Substitutions in a minibinder against an HTH LuxR-type domain

The binder covered a mostly helical surface of an HTH LuxR-type domain-containing protein from Actinomycetes, where charged and polar side chains surround an exposed phenylalanine. All structures and binding outcomes here were computed, and none was measured.

Target: MPGWGMTTKLTFPLALSEAAATRIPRPILASLPDEAPGTDPLAGLGARELEVLERLALGHRNRTIAQELHISESTVKFHVANILTKLSVGSRGEAAAFFHSAAV

Starting binder, 68 residues: SNNKSKLSEAEEREIFADVTASSDDNLRAGLDKDAVIDKLRRFIEENDDFSDELRRRLRDYIERIKAQ

Backbone model:
């Protein structure tokens, strides 16, 4: 089979070696905690919770978030509390930091 | 009974819908039932501008969760 180079259907083994830039080994493809498939903390948030988290990460206050989402401040506070629990953080500032590191 | 509530009926319906949908999602995701109930009770207690009707609806929802 010399003429075919048997390896003509060369797979992607090479992209692995070079694209990794040495430092970006498979682990980056295995995901960091931010968009990690099996441990993606954002994947555990409901749609409303994600909308709230995105806005609190921009520094918006609960009143502003409530106005933007057309819900009450009380509902925003409820969602923030759930977000803190789901992300295992103790404050909205920690949740915002977590979001920024997860949403790179 | 809700003398300082600035919440309209529509806003209170939105609160109930959002809060119960989120709690249903948490239960489906396997969060501890007692923890979900505790957050709902604190939510009722910490929001003194809720009407008596909203408070009762939320308490009724808590009882439905407990019965599951």

Each variant was built on the current lead, initially this sequence, and compared with it. Substitutions always refer to the binder.

E14R reversed a charge in helix 1, where the glutamate grazed target R48, H70 and I71. In its presence, predicted binding appeared unaffected. The arginine only brushed target H70, suggesting a peripheral position.

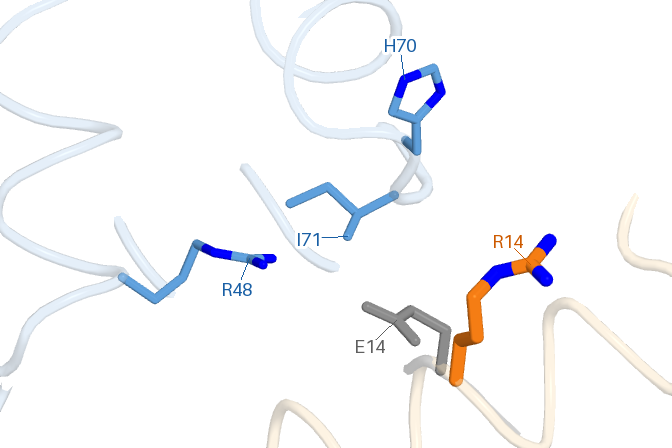
E14R beside target R48, H70 and I71, with the old side chain gray, the new one orange and target residues blue. The close-ups each come from a single predicted structure, whose polar contacts are dashed; a bond that most other predictions lack is treated as absent in the text.

I15Y+V19W+F43V changed residues lying against target S72, F78, and both S74 and F78, respectively. Modelled engagement was reduced, and no reliable pose emerged. Two large rings and a shrunken side chain may have spoiled the fit.

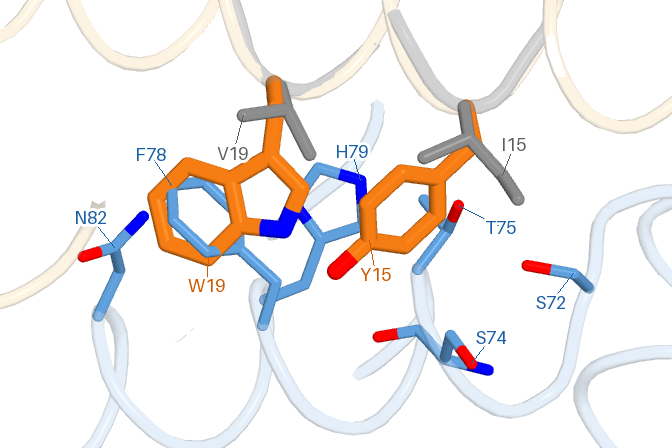
I15Y and V19W, overlaid on the earlier pose, near target S72, T75 and F78.

E14N+S22A+F50M altered the peripheral glutamate, a serine hydrogen-bonded to target E49, and a loop ring resting on target S74. The variant was predicted to associate about as readily as the current lead. The serine's bond and the ring's contact disappeared, while binder N47 settled against target S74, perhaps compensating.

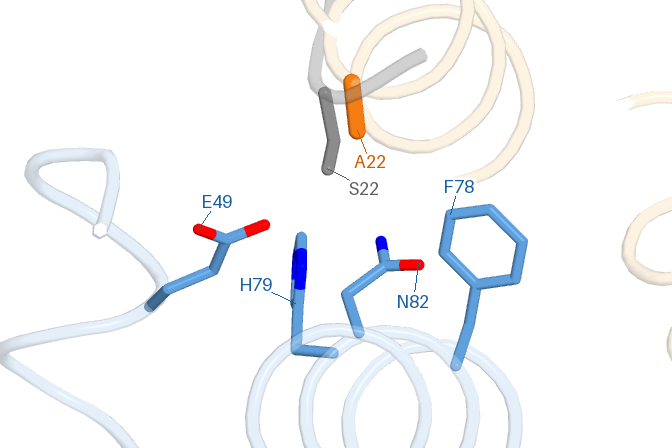
S22A near target E49, F78, H79 and N82.

I15T+S22Q+F43W+F50Y replaced residues contacting target S72, E49, S74 and F78. Its computed binding underperformed the current lead. Without a dependable pose, no single cause could be identified.

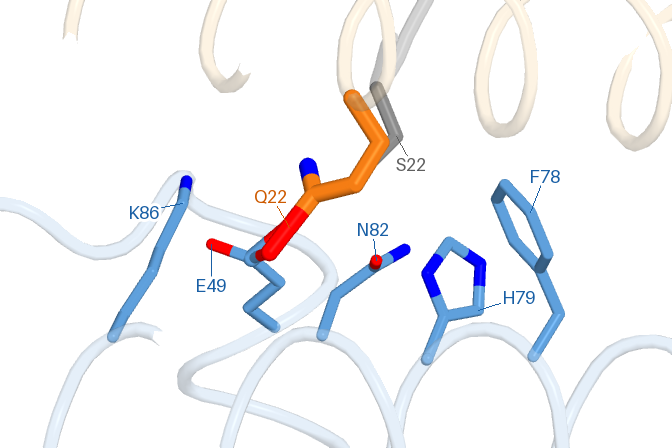
S22Q near target E49, N82 and K86.

D18E+A29M+L31F lengthened an aspartate that formed a salt bridge with target R48 and touched T75, and enlarged two residues lacking steady contacts. For predicted binding, this was strongly beneficial, and it became the current lead. Binder E18 kept the aspartate's contacts, reached target I71 and hydrogen-bonded to H79. In the binder's loop, F31 lay against target G44 and K86, while binder M29 grazed G44. Longer reach and added nonpolar coverage probably helped, though their shares were unresolved.

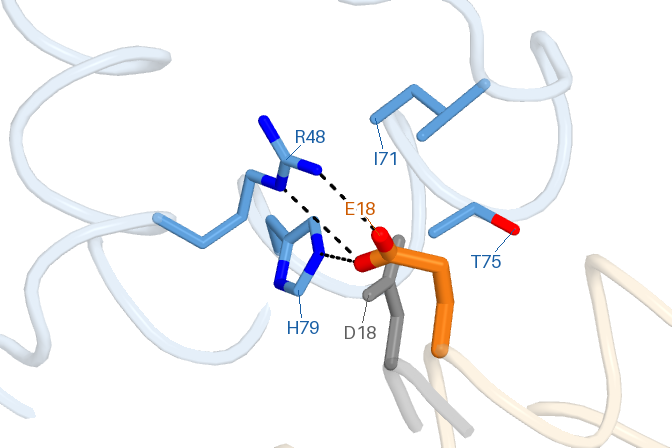
D18E among target R48, I71, T75 and H79.

E14R+E18D+F43L changed the residue grazing target H70, the newly installed glutamate, and the ring on target S74 and F78. With these, predicted binding appeared greatly diminished. Binder L43 retained the ring's partners. Binder D18 still bonded to target R48 and H79 but lost I71 and T75, suggesting that charge pairing alone was insufficient.

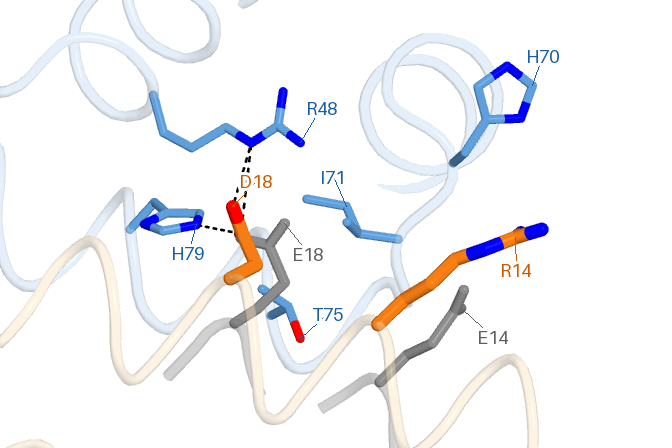
E18D and E14R near target R48, H70, I71, T75 and H79.

I15L+E18N+V19I altered helix 1 where it met target S72, R48 and its neighbors, and F78. Modelled engagement fell sharply. The pose shifted, with binder L15 now on target S74 and T75 and binder I19 still on F78. Neutral N18 kept only target T75, so the missing salt bridge plausibly contributed.

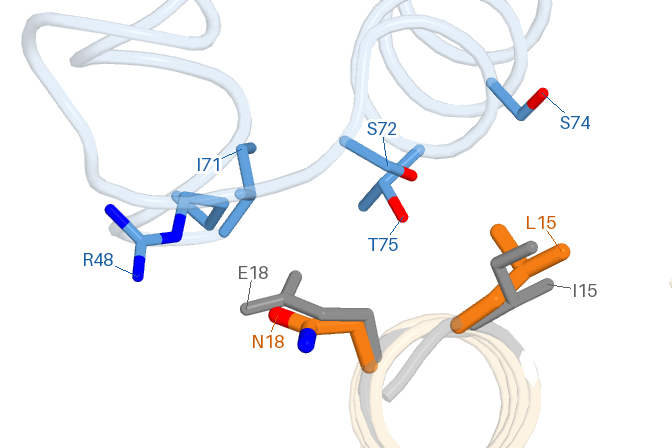
E18N and I15L near target R48, S72, S74 and T75, with the old binder overlaid on the new pose.

E18N+F31M+F43M replaced the salt-bridging glutamate and the rings on target G44 and K86 and on S74 and F78. The variant was predicted to associate less readily. Binder M43 preserved its contacts, but N18 again held only target T75, and binder M31 merely skimmed target T85. Either loss could explain the decline.

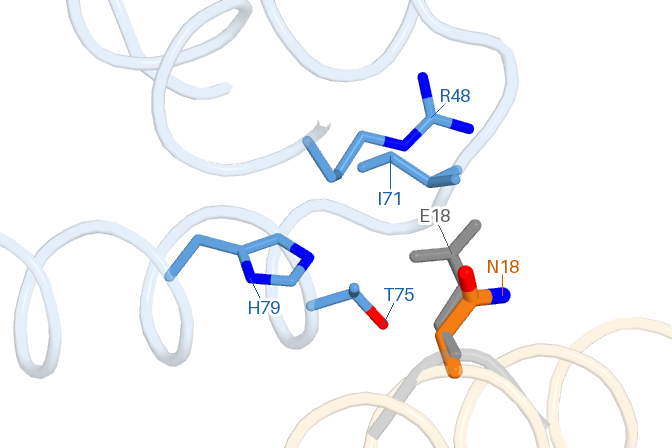
E18N facing target R48, I71, T75 and H79.

E18D+L40F+F50M changed that glutamate, a helix 2 leucine on target F78, and the loop ring on target S74. Computed binding fell far short of the current lead. Binder F40 stayed on target F78, but M50 lost contact and binder I15 left target S72. The shorter D18 again missed target I71 and T75, a likely contributor.

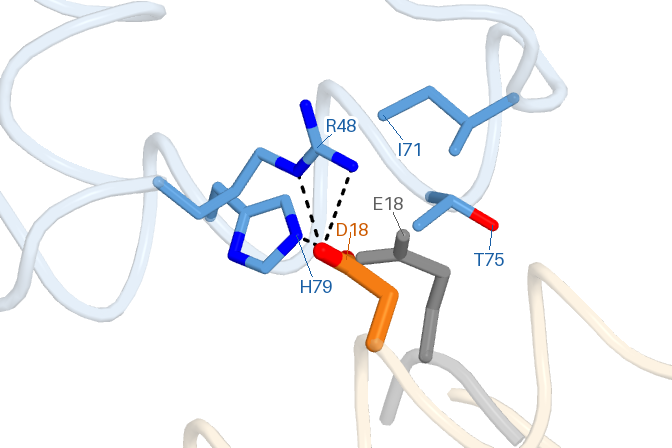
E18D facing target R48, I71, T75 and H79.

I15A+E18D+V19Q+F43Y altered the residues on target S72 and R48 and two on F78. For predicted binding, this was severely detrimental, leaving no trustworthy pose. More polar groups around the target's aromatic ring may have compounded the shortened side chains.

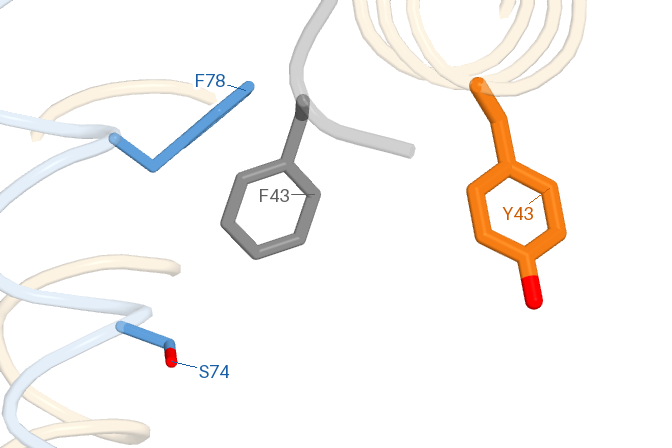
F43Y, overlaid on the earlier pose, beside target S74 and F78.

K4Y+N26Y+L40I changed a loop lysine without steady contacts, an asparagine hydrogen-bonded to target K86, and the leucine on target F78. In their presence, predicted binding appeared much weaker. The pose was too uncertain to show why.

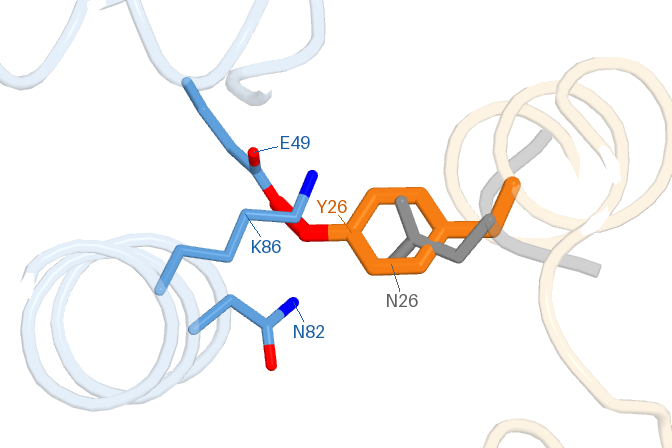
N26Y near target E49, N82 and K86.

E18R+N26D+F50I replaced the partners of target R48, K86 and S74. Modelled engagement was greatly reduced, with no credible pose. An arginine facing target R48 would be expected to turn attraction into repulsion, although it was not tested alone.

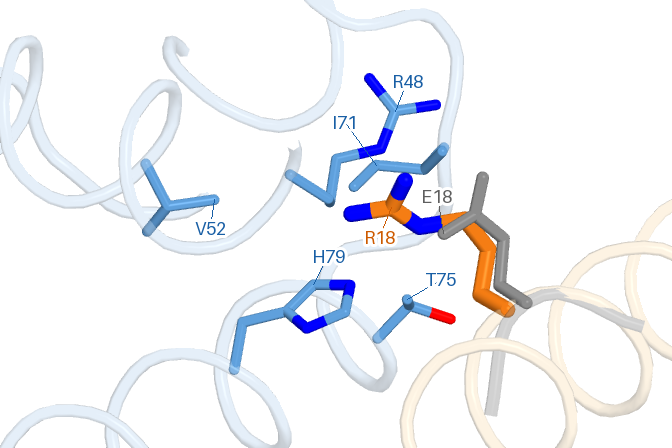
E18R, overlaid on the earlier pose, near target R48, I71, T75 and H79.

I15Y alone enlarged the isoleucine on target S72. This variant was predicted to associate less readily. The tyrosine lay on target S74 and T75 instead, while binder E18 lost target I71 and binder F43 lost S74. Despite new hydrogen bonds from binder S22, the ring apparently disturbed its neighbors' packing.

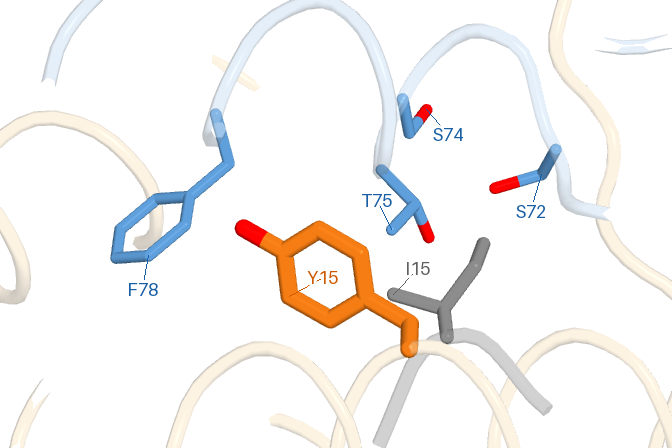
I15Y near target S72, S74, T75 and F78.

I15Q+V19Y+N26E+M29V changed residues touching target S72, F78, K86 and, lightly, G44. Its computed binding underperformed the current lead by a wide margin. No convincing pose was found, possibly because both compact hydrophobic residues at binder positions 15 and 19 were gone.

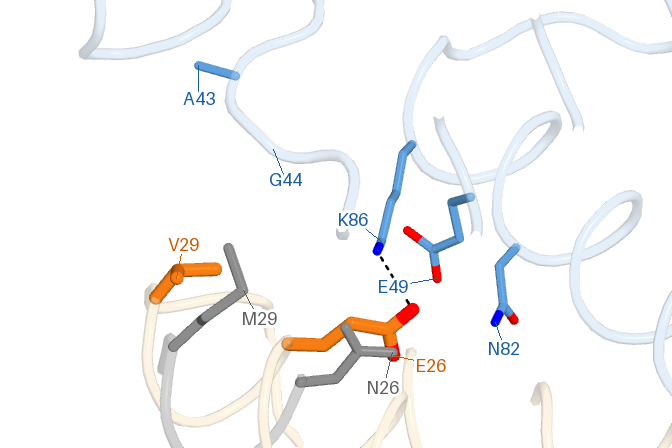
N26E and M29V near target G44, E49 and K86.

K4F+E14W+I15V+V19A put rings at two positions with little or no contact and trimmed the residues on target S72 and F78. For predicted binding, this was highly detrimental. The pose was unresolved, but trimming may have left gaps that peripheral rings could not fill.

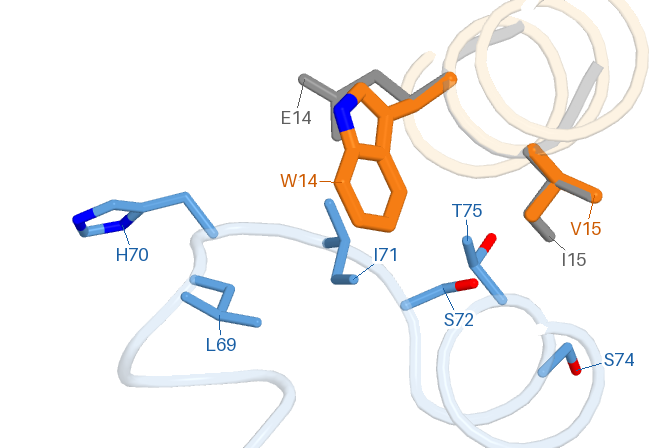
E14W and I15V, overlaid on the earlier pose, near target H70, I71 and S72.

D25E lengthened a helix 1 aspartate that had no steady target contact. In its presence, predicted binding appeared enhanced, and it joined the current lead. The glutamate lay against target G46 and hydrogen-bonded to the backbone of A47, although binder E18 lost its bond to target H79. The extra methylene probably let the carboxylate reach the start of a target helix, where free backbone amides suit a negative charge.

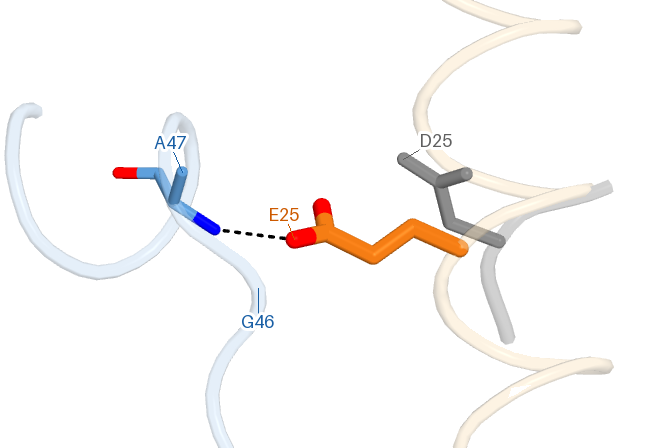
D25E beside target G46 and A47.

E14A+K39N+F43L+F50Y changed the glutamate grazing target H70, a lysine hydrogen-bonded to target T85, and both rings on target S74, the first also on F78. Modelled engagement improved, and all four were carried forward. Binder N39 lay against target F78 and hydrogen-bonded to its backbone and to N82. Binder Y50 gained a hydrogen bond to target S74 as binder N47 lost one. Binder L43 kept its partners, A14 made no steady contact, F31 left target G44, and E18 regained target H79. The short amide and added hydroxyl plausibly suited this polar surface, but neither was isolated.

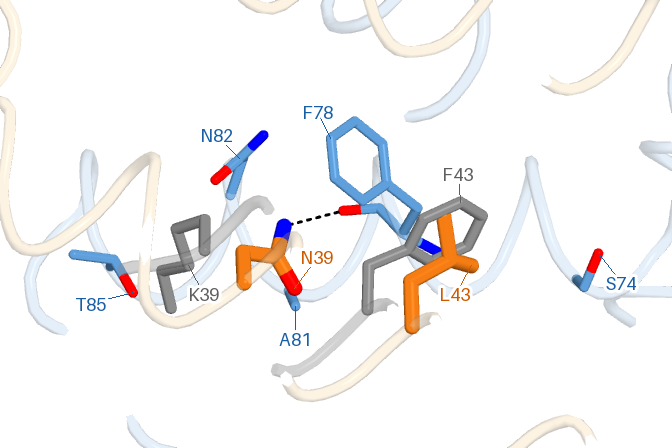
K39N and F43L near target S74, F78, N82 and T85.

S22D put an acid in place of a serine that now only brushed target E49, F78 and H79. The variant was predicted to associate far less readily. The aspartate pressed against those residues and hydrogen-bonded to target N82, but its charge sat close to that of E49, and binder N39 lost its bond to the target backbone. Repulsion and crowding probably outweighed the added contact.

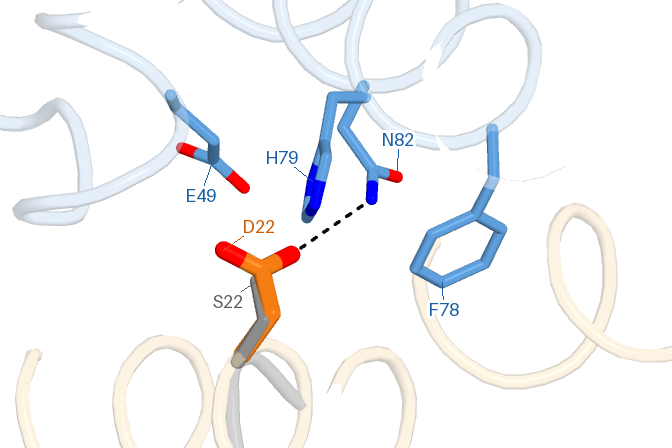
S22D near target E49, F78, H79 and N82, with the old binder overlaid on the new pose.

The best design carried E14A+D18E+D25E+A29M+L31F+K39N+F43L+F50Y. It had a confidently modelled interface and was predicted to bind far better than the starting binder.

Final sequence: SNNKSKLSEAEERAIFAEVTASSDENLRMGFDKDAVIDNLRRLIEENDDYSDELRRRLRDYIERIKAQ

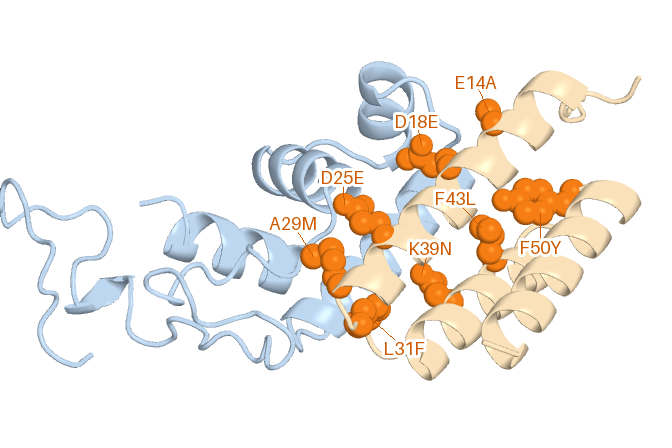
The final complex, with the target pale blue, the binder pale orange and side chains differing from the start as orange spheres.

The predictions favored a nonpolar cradle for target F78, formed by binder V19, L40 and L43, with I15 on target S72. They favored glutamate at binder position 18, long enough to pair with target R48 while covering I71, T75 and H79, and at position 25, to reach the backbone of target A47. Around these, the preferred design placed hydrogen-bonding side chains: N26 toward target E49 and K86, N39 toward target F78 and N82, and Y50 toward target S74. Binder M29 and F31 added hydrophobic cover over target G44, T85 and K86. Support for most of these choices came from grouped substitutions, and binder position 14 seemed to matter little.

The predictions disfavored an acid at binder position 22, beside target E49, and a bulky tyrosine at position 15. Every variant that shortened, neutralized or reversed binder E18, or replaced V19, also fared worse in the models, though always alongside other changes.